User: An arginine on a target helix, lying against both the third helix and the tail of a 92-residue minibinder, is the landmark of this site. The target is a nucleotidyltransferase domain-containing protein from Rubrivirga.

Target sequence: MSTHADPAEDPLVRPLVAQIVAEFDPLRVVLFGSRAAGTARPDSDVDLLVVMPDGTPRRRAMVEIGARLPRPGVGIDLLVTTPAVLAQHGDNPGLVYREILRTGRTLYDAKAAPLLARAVL

Starting binder: SKYKGFYSPEELLDKLFKEIEKKRKGILAKISKLSRPEIHLISEELYDLMEKHMEKKAKELGKKELSEKEVEEVLESIKDEAIEIIEKYEKQ

Modelled complex:
């Protein structure tokens, strides 16, 4: 199965990413799971990894971000991480981060976005 | 990288889950009902717990790697802390 559409433009995914970026100022937002792999069905969950700054209380952030997101009619799996956690655990095959880093699709990166966003606005 | 000892990461986590299920029957079934992101966070916290105690034990014994029996002893010794980590997510 392959996808012909850009996941960043998916009407289920794009509003979620936009809201996360606007309200929480993450370092990165990474789509993973079946939608990133191009194997999703229309009712598949949206799986997002949100990279927040080191020191972020990750479980609290996960709850707070999840509470603010619109309900797209499918499930949302929202996982919050930090650069330090990824450095420590990103190569552990028993954890999800390794697969996300290998096969996930970055939909937002603060280092890439700020200069372009300023130039447009 | 972090200390891994005798077992692969997947084997270590499986063994720890078996130890906590012996102590608190049904805890794994309750875990399976949590959201997938919560299960991922639990797994990460359990790896941190295992690594901390494996490193401490290896340092106490003056060894670079623990034997199979020594790893199993560490896993037995931390099961109450592992259960507390999991129950933190159940209480919400």
């Amino acid at each position: 199965m392959s996808t012909h559409a850009d996941p960043a433009e998916d009407p289920l995914v794009r509003p979620l990413v936009a809201q996360i970026v606007a309200e929480f100022d993450p370092l990165r937002v990474v789509l993973f799971g079946s939608r990133a792999a191009g194997t999703a069905r229309p009712d598949s969950d949206v799986d997002l990894l949100v990279v927040m700054p080191d020191g972020t209380p990750r479980r609290r952030a996960m709850v707070e971000i999840g509470a603010r997101l619109p309900r797209p009619g499918v499930g949302i799996d929202l996982l919050v991480t930090t650069p330090a956690v990824l450095a420590q655990h990103g190569d552990n095959p028993g954890l999800v981060y390794r697969e996300i880093l290998r096969t996930g699709r970055t939909l937002y990166d603060a280092k890439a976005a700020p200069l372009l966003a300023r130039a447009v606005l | 990288s972090k200390y891994k000892g005798f077992y692969s990461p997947e084997e270590l986590l499986d063994k720890l889950f078996k130890e906590i299920e012996k102590k608190r029957k049904g805890i794994l079934a309750k875990i399976s009902k949590l959201s997938r992101p919560e299960i991922h966070l639990i797994s990460e916290e359990l790896y941190d717990l295992m690594e901390k105690h494996m490193e401490k034990k290896a340092k106490e014994l003056g060894k670079k790697e623990l034997s199979e029996k020594e790893v199993e002893e560490v896993l037995e010794s931390i099961k109450d802390e592992a259960i507390e980590i999991i129950e933190k997510y159940e209480k919400q």

Reply: That arginine is the target's R59. Each round is compared with the current lead, initially the starting binder. All structures and outcomes here are computed predictions, with no experiment behind them.

User: Binder E44, on helix 3, forms a salt bridge with target R58, hydrogen-bonds to Y97 and touches H89 and L95. Describe the change in predicted affinity from E44->Q.

Reply: Predicted affinity falls, and the variant has no reliable placement on the target. Glutamine keeps the size but drops the charge, so losing the salt bridge is a likely cause.

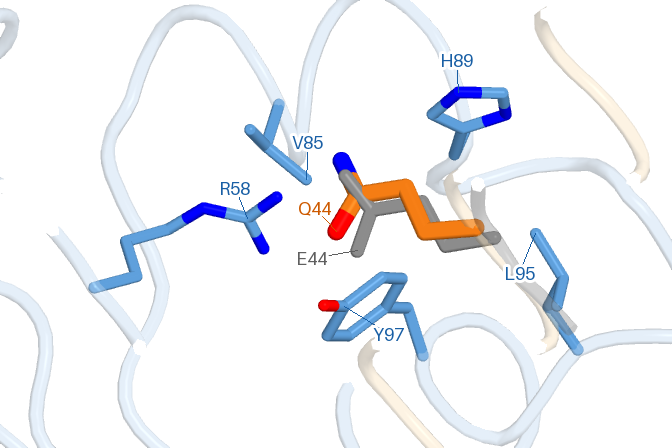
E44->Q overlaid on the lead's pose, with the old side chain gray, the new one orange and target R58, H89, L95 and Y97 blue. Here and below, any dashes link polar atoms that lie close in one sampled model; the discussion ignores those that don't recur across predictions.

User: Binder P9, on helix 1, rests against target N92 and P93. Predict which way P9->E shifts affinity.

Reply: Downward; affinity likely drops. The binding geometry is uncertain, but a compact, rigid proline may suit this target loop better than a flexible, charged side chain.

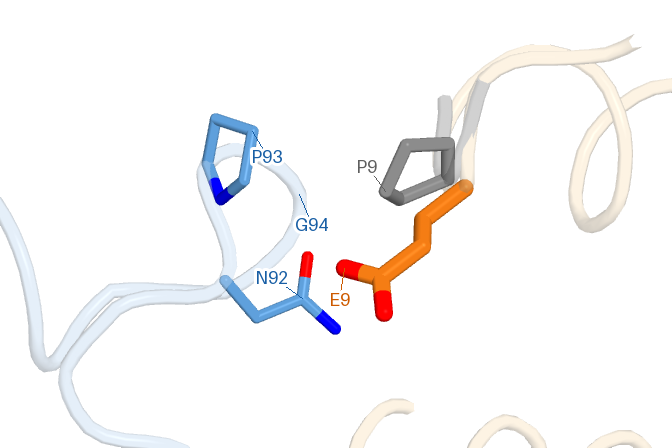
P9->E overlaid on the lead's pose, beside target N92, P93 and G94.

User: The binder's terminal Q92 touches target R59. State how Q92->H alters the modelled interaction.

Reply: It leaves the predicted interaction about the same, so the mutation is not kept. Histidine also touches R59, apparently an even trade.

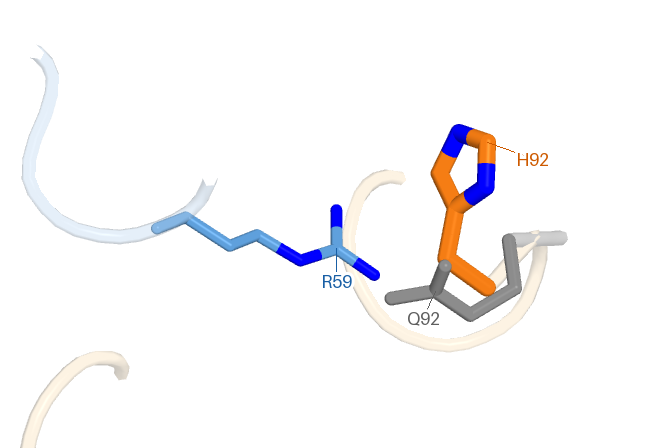
Q92->H beside target R59.

User: Back at binder E44, the partner of target R58, describe what E44->H does to predicted affinity.

Reply: It falls, and no dependable pose emerges. Histidine, like glutamine, lacks the negative charge that probably matters beside this arginine.

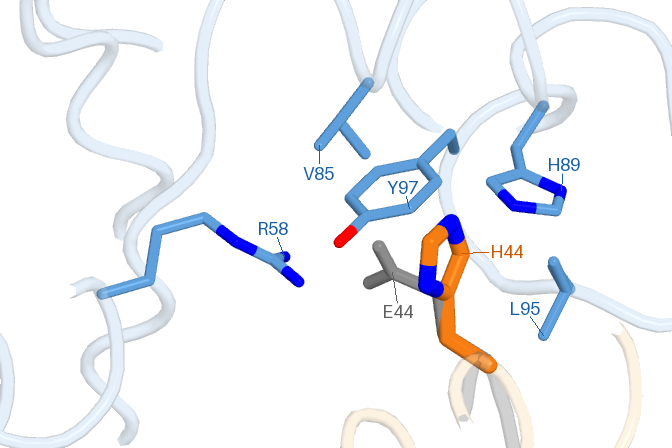
E44->H overlaid on the lead's pose, among target R58, H89, L95 and Y97.

User: Predict the direction for P9->Q, again replacing the proline against target N92 and P93.

Reply: Downward; weaker binding is expected, with the placement unresolved. Neutral glutamine loses ground as glutamate does, which points to the loss of proline's shape more than to charge.

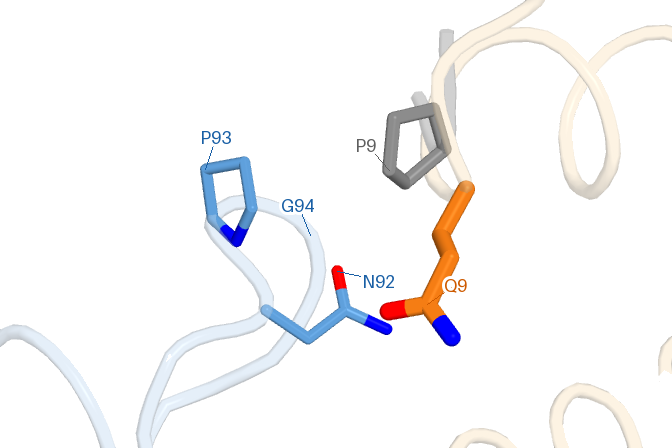
P9->Q overlaid on the lead's pose, beside target N92, P93 and G94.

User: Binder E10 lies against target P93 and G94. State how E10->L alters the modelled interaction.

Reply: The predicted interaction is diminished, and leucine's contacts cannot be assigned. A polar side chain may be more comfortable beside this loop's backbone.

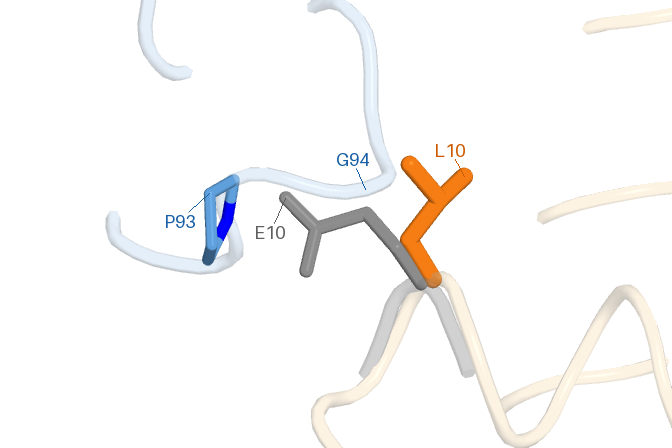
E10->L overlaid on the lead's pose, beside target P93 and G94.

User: Binder L41, on helix 3, nestles among target R59, M62 and L79. Describe the change in predicted affinity from L41->I.

Reply: Predicted affinity falls, with no convincing pose. Both residues are hydrophobic and equal in size, so isoleucine's branching near the backbone may fit less well.

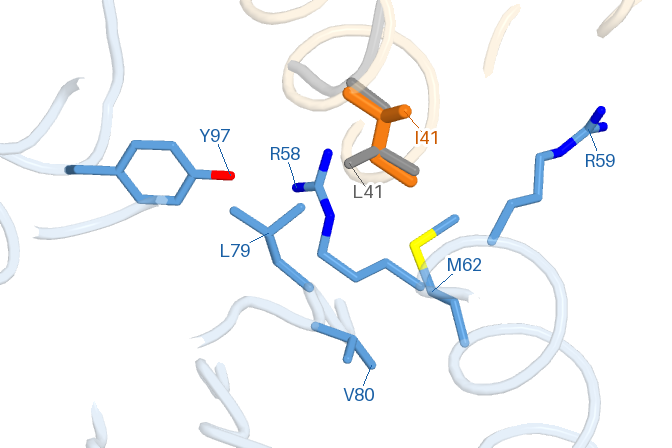
L41->I overlaid on the lead's pose, among target R59, M62 and L79.

User: Predict how affinity moves with E44->W, replacing the glutamate that links target R58 and Y97.

Reply: Downward; it likely drops, and the pose is uncertain. Bulk may contribute, but all three replacements share the loss of the carboxylate.

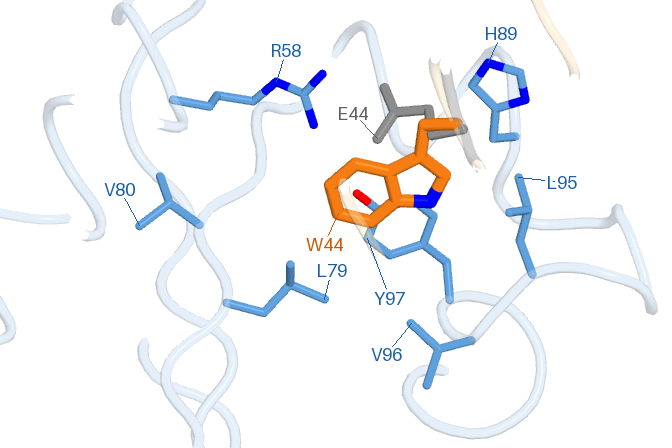
E44->W overlaid on the lead's pose, among target R58, H89, L95 and Y97.

User: This round combines K2->Y, P37->Y and E51->Q. In the binder, loop residue K2 grazes target Q88; on helix 3, P37 sits against target M62, D77, L78 and L79, and E51 brushes target Q88 and H89. State how the modelled interaction changes.

Reply: It is predicted to weaken, with no trustworthy placement. Tyrosine could crowd the target strand where proline sits, but no single mutation can be blamed.

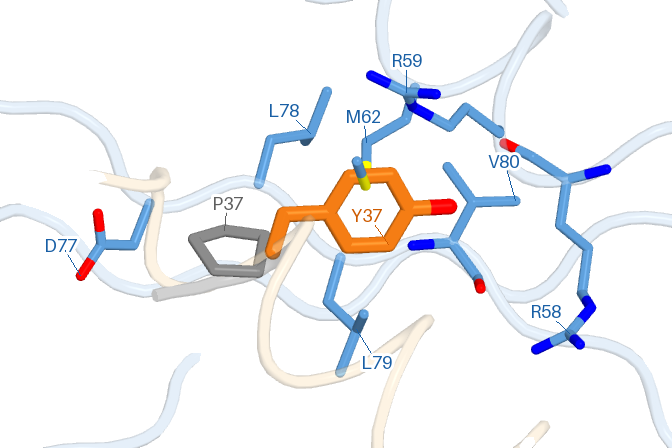
P37->Y overlaid on the lead's pose, beside target M62, D77, L78 and L79.

User: Binder S43, on helix 3, only just reaches target L95. Describe the predicted effect of S43->I on affinity.

Reply: Predicted affinity falls. Isoleucine beside leucine seems chemically reasonable, and without a reliable pose the contacts offer no explanation.

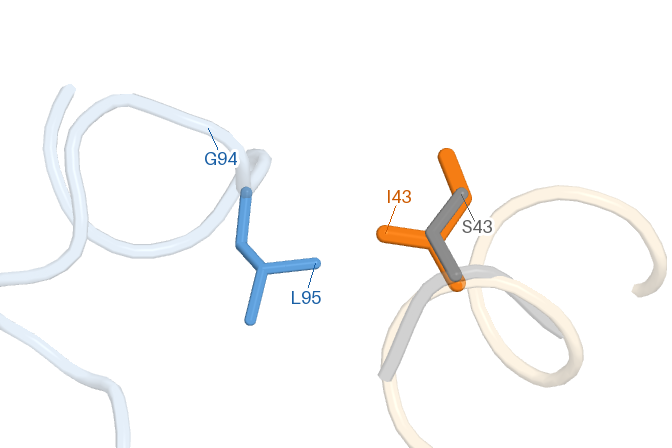
S43->I overlaid on the lead's pose, beside target G94 and L95.

User: Predict the direction for E10->D, at the contact with target P93 and G94.

Reply: Downward; affinity likely drops, and the binder's position is unclear. Aspartate keeps the charge on a shorter side chain. Together with the leucine result, this suggests that both reach and polarity matter.

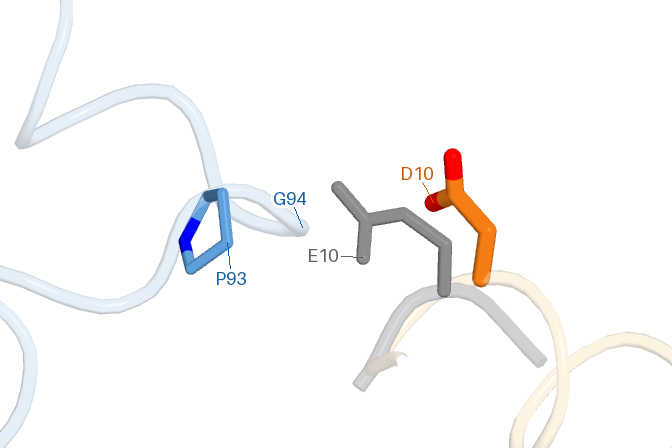
E10->D overlaid on the lead's pose, beside target P93 and G94.

User: State how P37->V alone alters the modelled interaction, where proline meets target M62 and the D77 to L79 strand.

Reply: The predicted interaction is diminished, with no settled pose. Even a small hydrophobic substitute falls short, so proline's ring or its backbone constraint may matter. The starting binder remains the current lead.

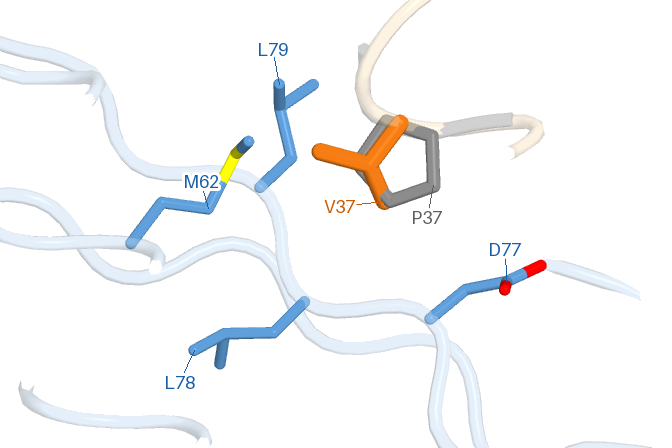
P37->V overlaid on the lead's pose, beside target M62, D77, L78 and L79.

User: Binder E38, on helix 3, forms a salt bridge with target R59. Describe the change in predicted affinity from E38->W.

Reply: Predicted affinity rises sharply, and this becomes the current lead. Tryptophan lies against target R59, M62 and V63. Its broad ring can cover nonpolar surface and rest along the arginine, probably outweighing the lost salt bridge.

Elsewhere, binder E44 gains packing against target Y97, binder P37 loses touch with target M62, and binder K88 comes near the similarly charged target R59.

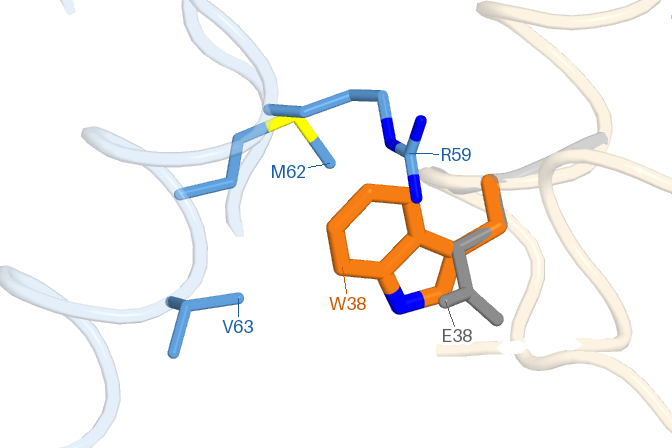
E38->W beside target R59, M62 and V63.

User: In this lead, binder E51 skims target Q88. Predict which way E51->D shifts affinity.

Reply: Upward; affinity likely rises, and D51 joins W38 in the current lead. The shorter aspartate makes no persistent contact with the target, so the contacts do not explain the gain.

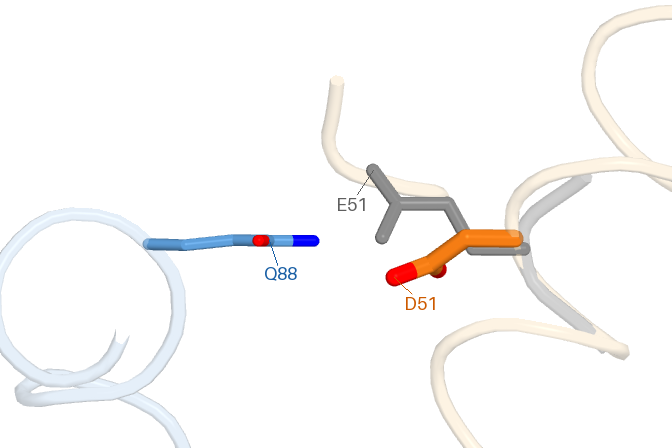
E51->D with target Q88.

User: Now S43->I, Y47->F and M54->L come together on helix 3. Binder S43 grazes target L95, binder Y47 lies on target N92, G94 and L95, and binder M54 has no lasting target contact. State how the modelled interaction changes.

Reply: The predicted interaction is enhanced, and all three mutations carry forward. Binder I43 now packs against target L95, while binder E44 loses that contact. Binder F47 keeps tyrosine's partners, and L54 still makes no regular contact.

A more hydrophobic surface around target L95 may help, but the credit cannot be divided. S43->I alone lowers predicted affinity in the starting binder, so either its effect depends on context or the other mutations outweigh it.

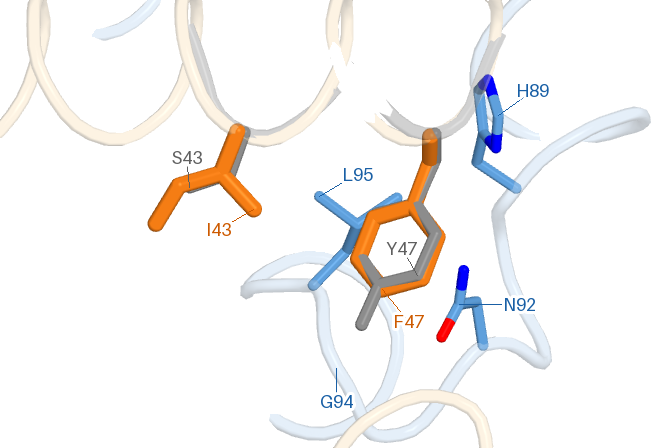
Y47->F and S43->I beside target H89, N92, G94 and L95.

User: Binder E10 still touches target P93 and G94. Describe the change in predicted affinity from E10->L in this lead.

Reply: Predicted affinity falls steeply, and no credible pose remains. Leucine is disfavored in both backgrounds, suggesting that gains on helix 3 do not replace what this glutamate provides.

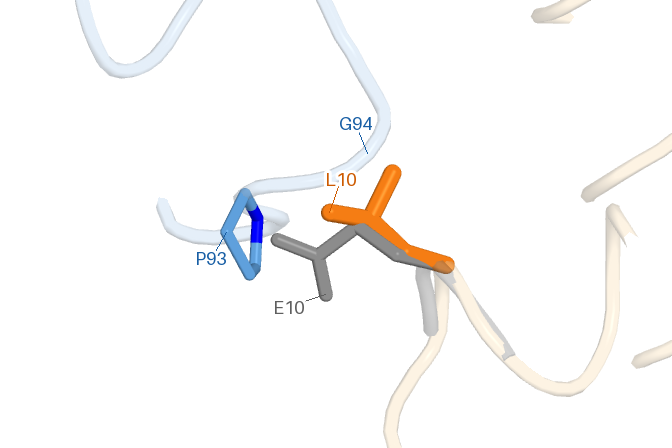
E10->L overlaid on the current lead's pose, beside target P93 and G94.

User: Binder H40, on helix 3, contacts target L79 and V96. Predict the direction for H40->Q.

Reply: Downward; affinity likely drops, so histidine stays. Glutamine still touches target V96 and hydrogen-bonds to its backbone, and binder E44 regains target L95, but this position no longer contacts target L79. A ring spanning strand and loop may be worth more than the added hydrogen bond.

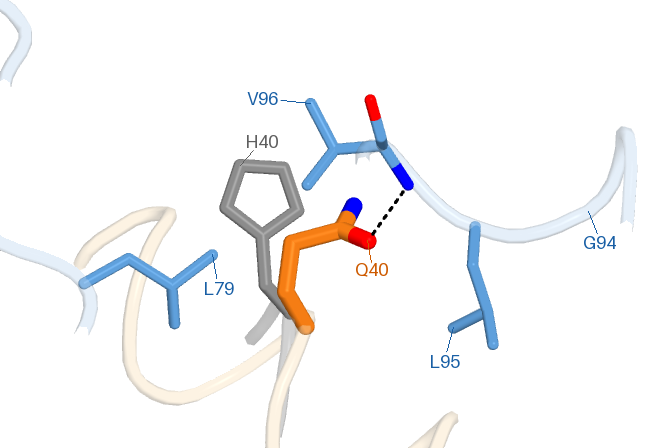
H40->Q beside target L79, G94, L95 and V96.

User: Which design comes out best overall?

Reply: The current lead, carrying E38->W, S43->I, Y47->F, E51->D and M54->L, is predicted to bind far better than the starting binder, and its interface is modelled with confidence.

Final binder: SKYKGFYSPEELLDKLFKEIEKKRKGILAKISKLSRPWIHLIIEELFDLMDKHLEKKAKELGKKELSEKEVEEVLESIKDEAIEIIEKYEKQ

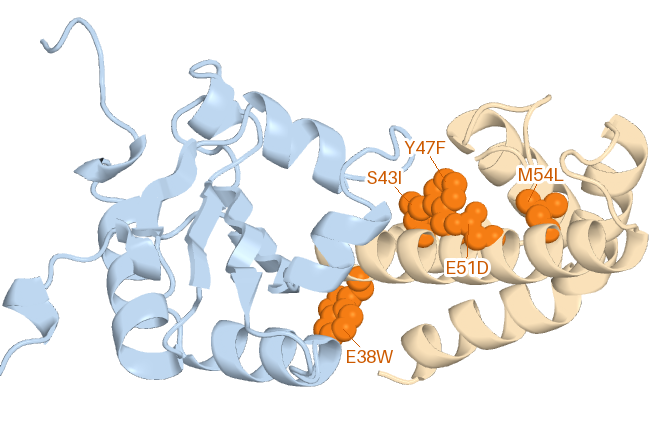
The final complex, with the target pale blue, the binder pale orange and side chains that differ from the start as orange spheres.

User: What does this target want from a binder?

Reply: The predictions favor an interface carried by binder helix 3. A large aromatic at position 38, against target R59, M62 and V63, gives the largest gain. Around target L79, they favor the binder's rigid P37, the ring of H40 and the shape of L41. Position 44 calls for glutamate, pairing with target R58 and Y97.

Along the target's N92 to L95 loop, the favored binder residues are P9 and E10 from helix 1, plus hydrophobic I43 and F47, the latter two supported only as a set with L54. Binder D51 is favored for unclear reasons.

In the final model, binder R36 also forms salt bridges with target D45, D47 and D77, binder D48 hydrogen-bonds to target Q88 and H89, and binder K88 and Y89 touch target R59, the lysine despite its like charge. No round tests those positions.

The predictions argue against removing the charge at binder position 44, replacing either interface proline, or trading the ring at 40 for a hydrogen bond. Even conservative swaps such as L41->I and E10->D are disfavored, so side-chain shape and reach appear to matter as well as chemical class.